Side-chain substitutions in a minibinder against a HicA family toxin

The starting design is a helical minibinder of 93 residues, modelled with its second, fourth and fifth helices against a HicA family toxin from a type II toxin-antitoxin system of a Planctomycetota bacterium. Every structure and binding outcome described here is computed rather than measured.

Target sequence: MNRRDKLLQKMRNSPTGVRFTEVVSLLHHEGFVLFNRRGSHCTFHRADGRTLTIVRPHGSRNTCHPADIRKLLEALER

Starting design: MSLPRRIFNQFLRRIAKAKTKKDFLNVADGFVLFTVSGKFEPDEKDYKEVKKALSKGAKRVGFDKEDLDDLIDFLREVFSPEGRERRLKALAQ

Structure prediction before any mutation:
């Protein structure tokens, strides 16, 4: 199973355990670029006009909120 | 020196100074965001320097080897011609 499929499976099965770097890695692989950053809010754009905002975790937490993971999965499902 | 080059150099210094896993991860997250912004176009020398700094810092703070390997693989793709082409396509929308 390739890295993309492993990350997607992790996001579906364990959305509370997904690291921010894993999110950025998948988004980059899917053709998103970081368009804008305002504080912890990172907005990504893809050439087809799709957009997605993910909140960078702070403090001792290094995982994204599961709501952001759900938004990511929905954005990848045309 | 350009602003993106100054920011890149600052990340290298912050990686070298990180004393805990938490500090190392915070710096690494910021650097990952910087590399996917398209504002900095690294070359092979930059990749080698970043790989060395991250590997040394990860060992120093006991950062997970699998997570480090994933990060290095990601950066290799980002710094590759294919990764550059992907970013250029996305920015040209």
């Amino acid at each position: 199973m390739n890295r993309r499929d492993k990350l997607l499976q992790k996001m579906r099965n364990s959305p509370t355990g997904v690291r921010f770097t894993e999110v950025v890695s998948l988004l980059h692989h899917e053709g998103f670029v970081l368009f804008n950053r305002r504080g912890s809010h990172c907005t990504f754009h893809r050439a087809d006009g799709r957009t997605l905002t993910i909140v960078r975790p702070h403090g001792s937490r290094n995982t994204c909120h599961p709501a952001d993971i759900r938004k990511l999965l929905e954005a990848l499902e045309r | 020196m350009s602003l993106p080059r100054r920011i890149f150099n600052q990340f290298l210094r912050r990686i070298a100074k990180a004393k805990t896993k938490k500090d190392f991860l915070n710096v690494a997250d910021g650097f990952v965001l910087f590399t996917v912004s398209g504002k900095f176009e690294p070359d092979e020398k930059d990749y080698k320097e970043v790989k060395k700094a991250l590997s040394k810092g990860a060992k120093r703070v006991g950062f997970d080897k699998e997570d480090l390997d994933d990060l290095i693989d990601f950066l290799r793709e980002v710094f590759s011609p294919e990764g550059r082409e992907r970013r250029l396509k996305a920015l040209a929308q």

On helix 2 of the binder, Val32, Leu33 and Val36 cover a largely nonpolar patch formed by target Phe20, Val24, His28, Leu34 and Cys42. The backbone of Val36 also hydrogen-bonds to that of target Leu34, in a strand. On helix 4, Asp67 forms a salt bridge with target Arg19, Asp70 lies near target Glu22, and Phe74 and Val78 rest on the target helix bearing Ser25 and His28. Helix 5 meets target Gly31 and Val33. Each design below is made from, and compared with, the best so far, called the reference. Substitutions always refer to the binder.

The predicted affinity conferred by Lys22Ala and Asn26Ser together roughly equals that of the starting design. Both positions are on helix 2. Lys22 lies against target Ser60, whereas alanine only grazes that loop. Serine loses the side-chain hydrogen bond from Asn26 to target Arg56 but retains the backbone one. Neither original side chain appears essential, and the reference is unchanged.

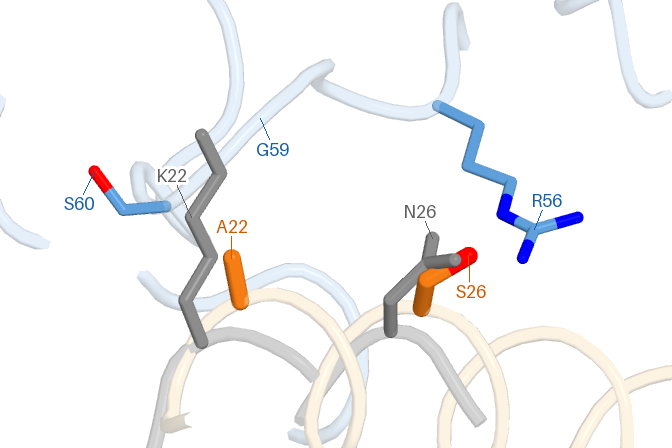
Lys22Ala and Asn26Ser beside target Arg56, Gly59 and Ser60, with old side chains gray, new ones orange and target residues blue. These views use one predicted model apiece and draw its polar contacts as dashes; the discussion ignores those that don't recur across predictions.

Asn26Ser is next assessed alone, and its computed binding is on par with that of the reference. Again the backbone hydrogen bond to target Arg56 survives while the side-chain bond goes. Such bonds often add little, because water can satisfy the same groups. The substitution is not kept.

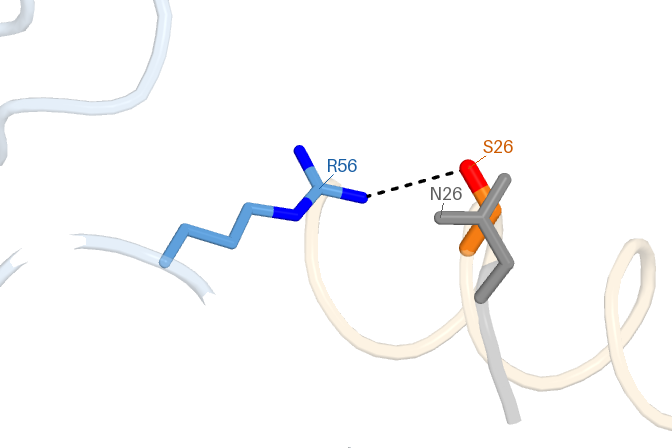
Asn26Ser beside target Arg56.

The Glu44Pro variant shows far better predicted binding and becomes the reference. Position 44, in helix 3, makes no lasting contact with the target as either residue. Elsewhere, binder Leu25, Leu33 and Asp67 gain contacts with target Ser60, Arg37 and Asn62, respectively, while binder Gln93 leaves target Ala47. Proline restricts the backbone and may steady the fold, although no contact at this position explains the gain.

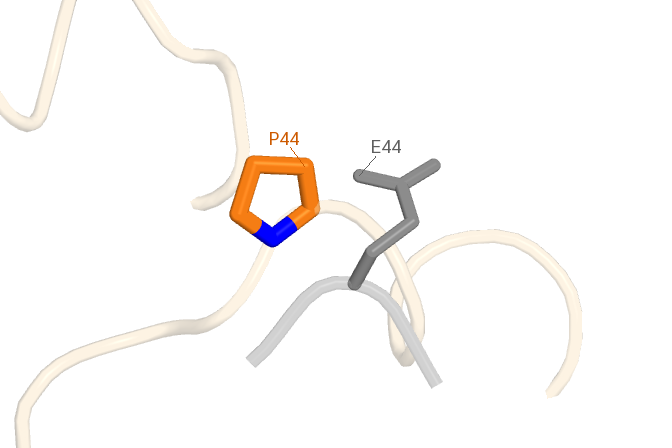
Glu44Pro, with no target residue near enough to be drawn.

Against the target, the Ser37Tyr variant is predicted to perform far worse than the reference. Ser37, in the loop after helix 2, lightly touches target Val33 and Leu34, whereas tyrosine brushes target Arg37. The binder shifts, and its Asp70 loses contact with target Thr21 and Glu22. The original arrangement probably has no room for an aromatic ring here.

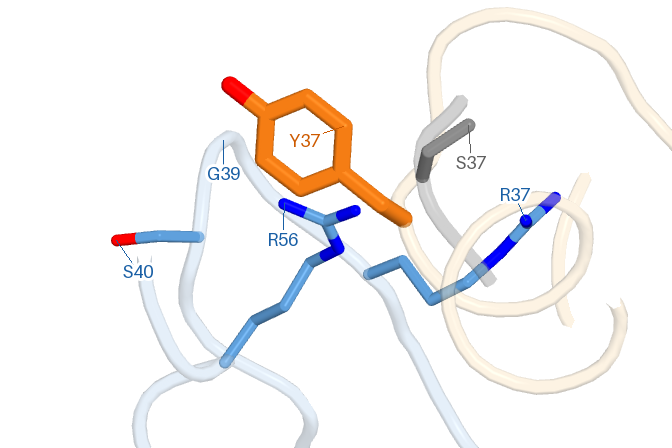
Ser37Tyr near target Arg37, Gly39, Ser40 and Arg56, with the old binder superimposed on the new pose.

The binder bearing Asp64Trp is expected to engage the target about as tightly as the reference does. This loop aspartate has no regular partner on the target, while tryptophan reaches target Arg61. New hydrogen bonds appear elsewhere, but other contacts lapse, including the bond from binder Asp67 to target Asn62. Gains and losses seem to cancel, and Asp64 stays.

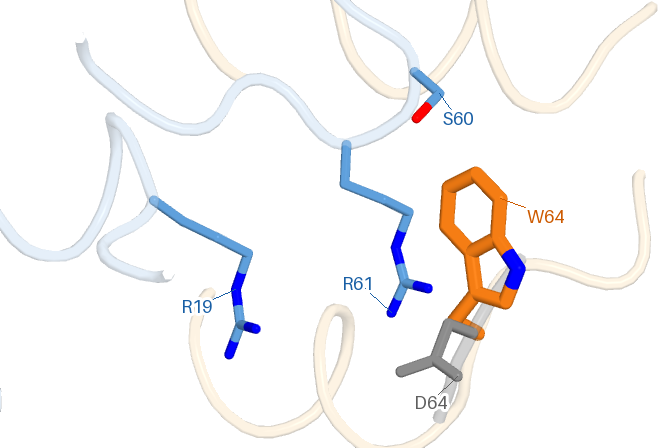
Asp64Trp with target Arg19, Ser60 and Arg61.

The modelled affinity conferred by Glu66Lys trails that of the reference. Either residue at this helix 4 position only skims target Arg19, but charges act at a distance, and a positive lysine plausibly suits that neighbor less well than a negative glutamate. Binder Asp70 also loses a salt bridge with target Arg3 and a hydrogen bond to target Thr21.

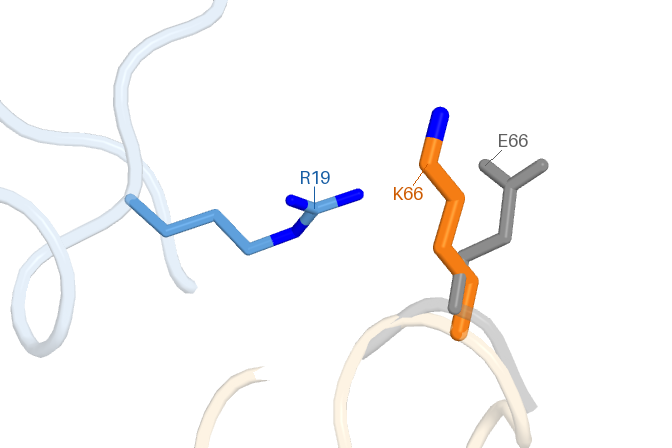
Glu66Lys near target Arg19.

For the Gly30Asp variant, predicted binding is far stronger than that of the reference. Gly30, on helix 2, has no side chain and scarcely reaches target Arg56. Aspartate forms salt bridges with both Arg37 and Arg56 of the target. A negative charge placed against these arginines is the likely source of the gain, and replacing a flexible glycine may also firm up the helix. This design, which retains Pro44, becomes the reference.

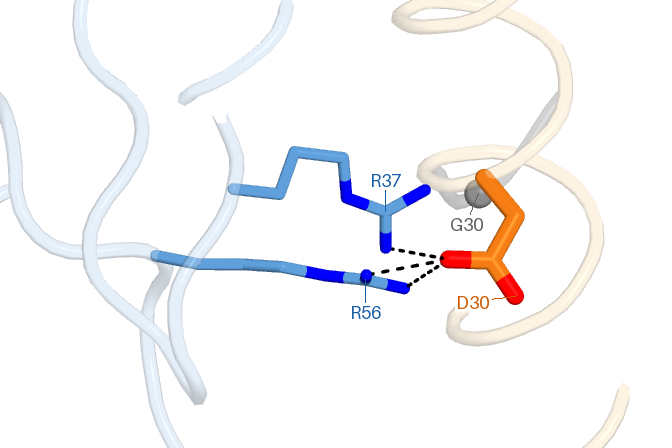
Gly30Asp with target Arg37 and Arg56.

The variant combining Leu25Gln and Gly38Leu shows poorer computed binding. Leu25 on helix 2 rests against target Ser60 and Asn62, and glutamine keeps only the latter contact. Leucine at loop position 38 settles on target Val33, which glycine hardly reached, while binder Arg87 loses its hold on target His28. The added nonpolar contact does not rescue the pair, but the loss cannot be assigned to either substitution alone.

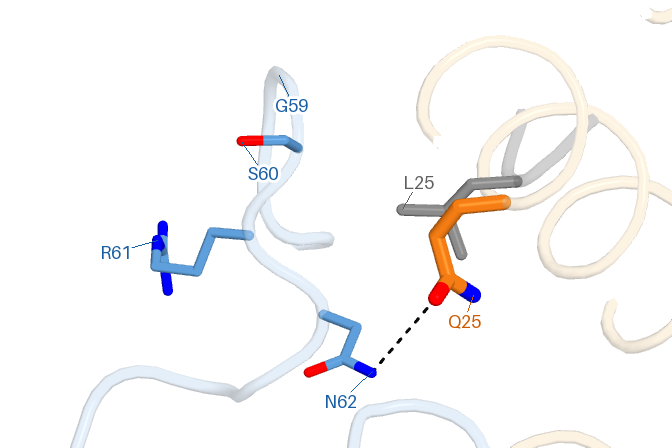
Leu25Gln beside target Gly59, Ser60, Arg61 and Asn62.

The Ala90Ile variant performs far worse than the reference in the predictions. Ala90 on helix 5 sits against target Gly31, yet the larger isoleucine makes only marginal contact there. Nearby, binder Arg86 parts from target His29, and binder Arg87 loses its hydrogen bond to target His28. The branched side chain may prop helix 5 away from a surface that alanine lets it approach closely.

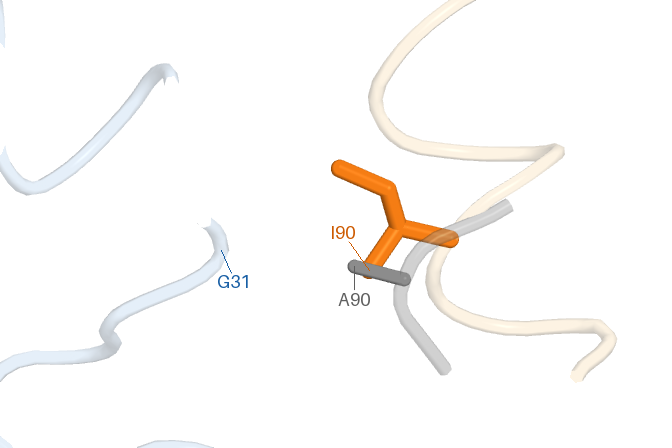
Ala90Ile near target Gly31.

The binder bearing Asp67Ala is modelled as engaging the target about as tightly as the reference does. On helix 4, Asp67 pairs with target Arg19 and hydrogen-bonds to target Asn62, whereas alanine simply lies against the arginine. Binder Asp64 now forms a salt bridge with that arginine, which may compensate. The reference keeps Asp67.

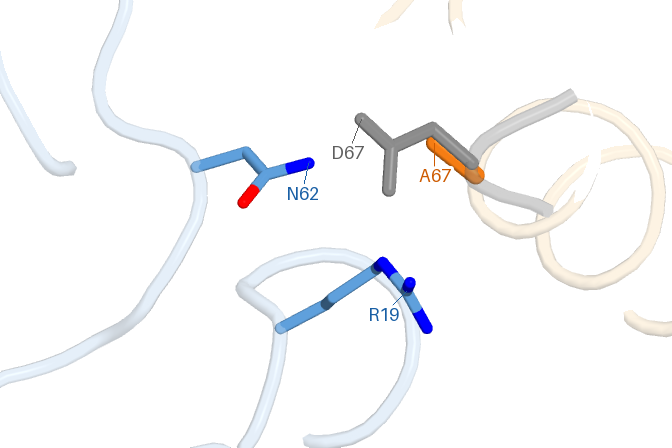
Asp67Ala with target Arg19 and Asn62.

The predicted affinity conferred by Phe74Pro falls far below that of the reference. Phe74 covers target Val24 and Ser25, while proline meets target Thr21, Glu22 and Ser25. Contacts also rearrange on helix 2, where binder Asn26 loses its backbone bond to target Arg56. Proline lacks both the aromatic surface and the amide hydrogen needed within a helix, so it probably distorts helix 4 as well as weakening the packing.

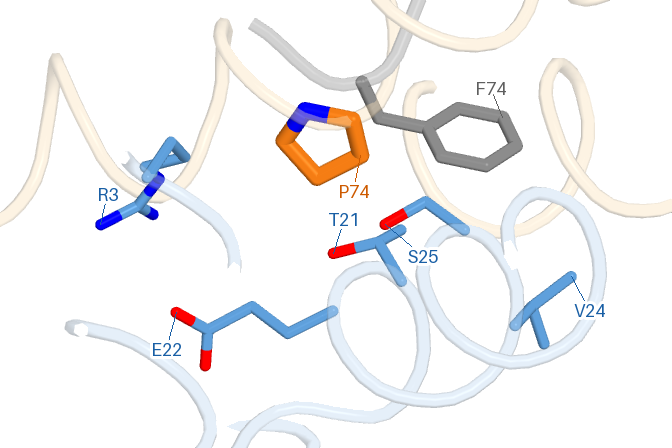
Phe74Pro with target Arg3, Thr21, Glu22, Val24 and Ser25.

When Asp30Tyr is assessed, computed binding is far weaker than that of the reference. Tyrosine still lies against target Arg37 and Arg56, but being neutral it cannot form the salt bridges that aspartate does. Binder Asp29 pairs with target Arg56 instead, apparently without making up the loss. This suggests that charge matters more than bulk at position 30.

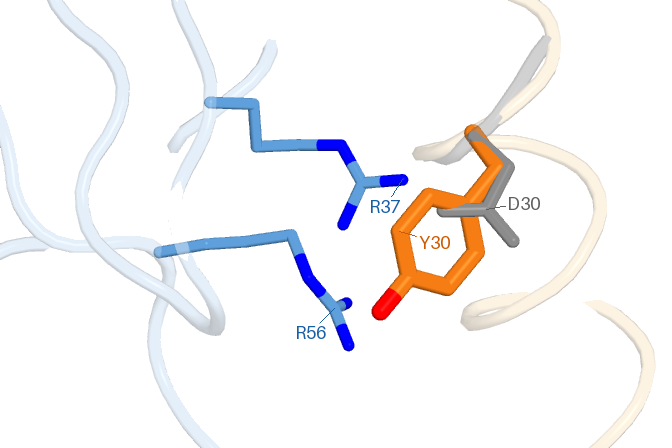
Asp30Tyr with target Arg37 and Arg56.

The Val32Phe variant shows far poorer predicted binding. Val32 on helix 2 fits against target Val24, whereas phenylalanine finds no stable contact with the target. Binder Leu25, Asp67 and Asp70 lose contacts as well. Both side chains are hydrophobic, so the likely difficulty is a ring too large for the space that valine fills.

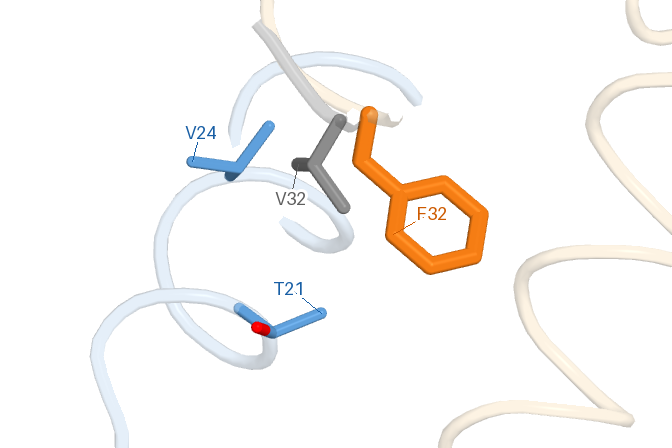
Val32Phe near target Thr21 and Val24.

Against the target, the variant with Asp30Asn and Ser37Lys is predicted to perform far worse than the reference. In the reference, Asp30 pairs with target Arg37 and Arg56, and Ser37 touches target Leu34. The variant cannot be placed reliably on the target, so its contacts are unknown. Removing a negative charge and adding a positive one near those arginines could both be unfavorable, but their effects cannot be separated.

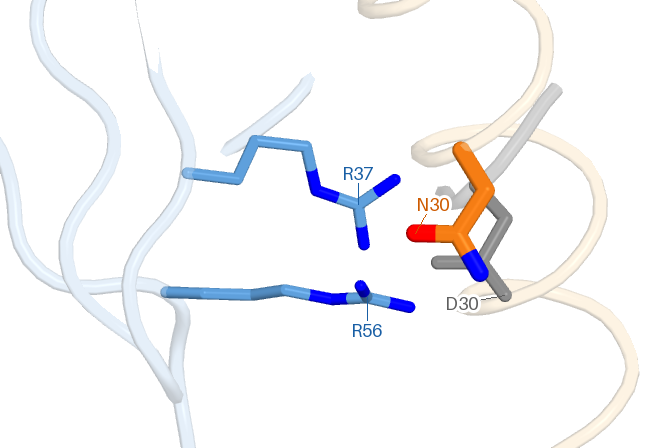
Asp30Asn near target Arg37 and Arg56, with the variant superimposed on the earlier design's pose.

The binder bearing Arg86Ser is expected to engage the target less tightly than the reference does. The long arginine side chain extends from helix 5 to target His29, and serine is apparently too short to keep any contact. Binder Glu77 gains a hydrogen bond to that histidine, which seems an incomplete replacement.

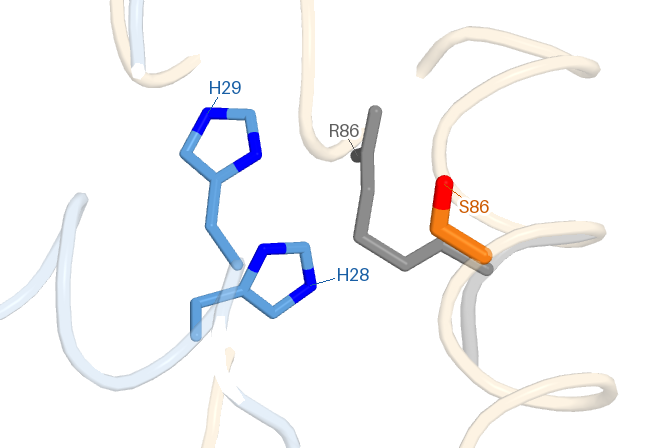
Arg86Ser near target His28 and His29.

The computed affinity conferred by Asp70Val and Glu77Asp together exceeds that of the reference. Both lie on helix 4. Asp70 touches target Arg19 but also sits close to the like charge of target Glu22, whereas neutral valine nestles against target Arg19, Thr21 and Glu22. Residue 77 exchanges target His29 for target Arg3, to which binder Asp73 gains a backbone hydrogen bond. Relief of repulsion and closer packing are plausible causes, though neither substitution is tested alone. Both pass into the new reference.

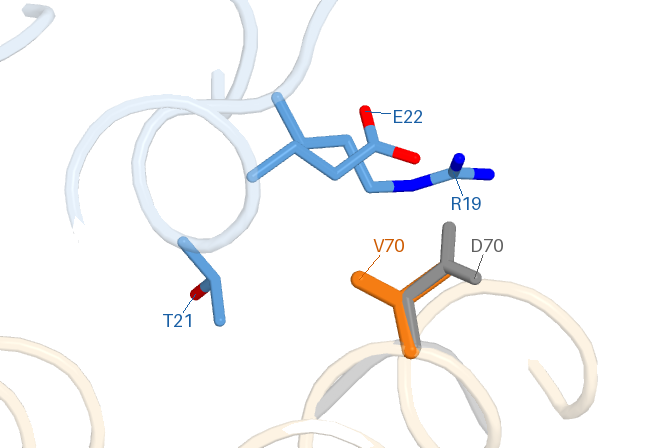
Asp70Val with target Arg19, Thr21 and Glu22.

For the variant combining Val78Pro and Arg86Gln, modelled binding is far weaker than that of the reference. Proline preserves the contact of Val78 with target His28 but may strain helix 4. Glutamine loses the hydrogen bonds that Arg86 now makes to target His28 and His29. That agrees with the result for Arg86Ser, although the share of each substitution in this loss is unknown.

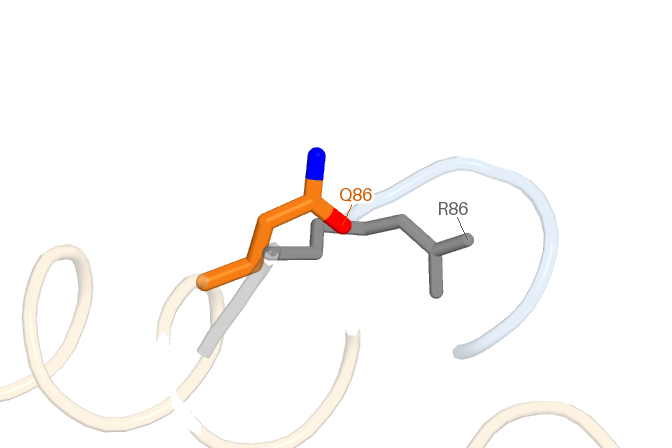
Arg86Gln, with the old binder superimposed on the new pose and no target residue near enough to be drawn.

The Leu71Arg variant shows poorer predicted binding. Leu71 on helix 4 makes only slight contact with target Thr21. Arginine meets that residue more fully but brings its positive charge close to target Arg19, and binder Val78 loses contact with target His28. Repulsion may outweigh the added contact, and the reference stands.

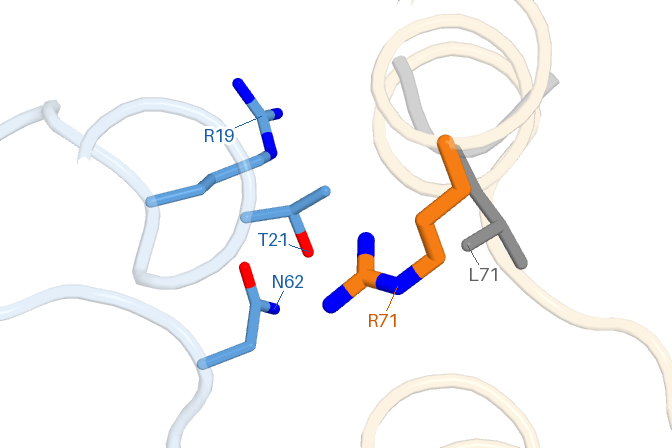
Leu71Arg with target Arg19, Thr21 and Asn62.

The best design overall carries Gly30Asp, Glu44Pro, Asp70Val and Glu77Asp. Its interface is modelled with confidence, and its predicted binding is far better than that of the starting design.

Final design: MSLPRRIFNQFLRRIAKAKTKKDFLNVADDFVLFTVSGKFEPDPKDYKEVKKALSKGAKRVGFDKEDLDVLIDFLRDVFSPEGRERRLKALAQ

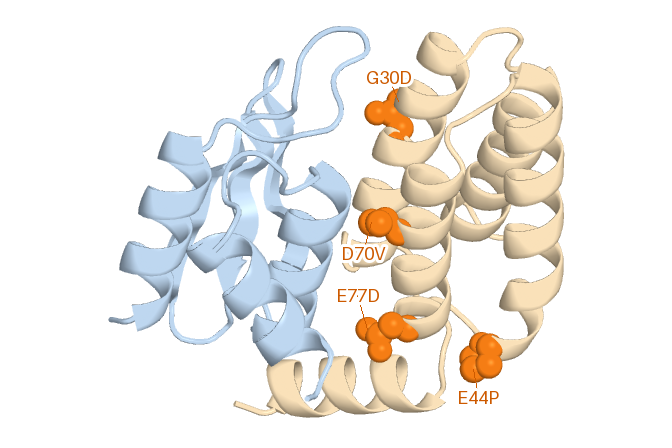
The final complex, with the target pale blue, the binder pale orange and side chains that differ from the start shown as orange spheres.

For this target, the predictions favor a closely fitted nonpolar center with acidic residues facing the surrounding arginines. Binder Val32, Leu33, Val36, Phe74 and Val78 form the center, although Leu33 and Val36 are untested by substitution. The clearest charge preference is for aspartate at binder position 30, against target Arg37 and Arg56. Valine at 70, beside target Glu22, is favored jointly with aspartate at 77, beside target Arg3. On helix 5, a long arginine at 86 suits target His28 and His29, and a small alanine suits position 90. Proline at 44 is strongly favored despite lying outside the interface, while the side chains at 22, 26, 64 and 67 tolerate the replacements tried.

The predictions disfavor bulkier side chains at binder positions 32, 37 and 90, positive charge at 66 or 71 near target Arg19, loss of the negative charge at 30, and proline in place of Phe74 within helix 4.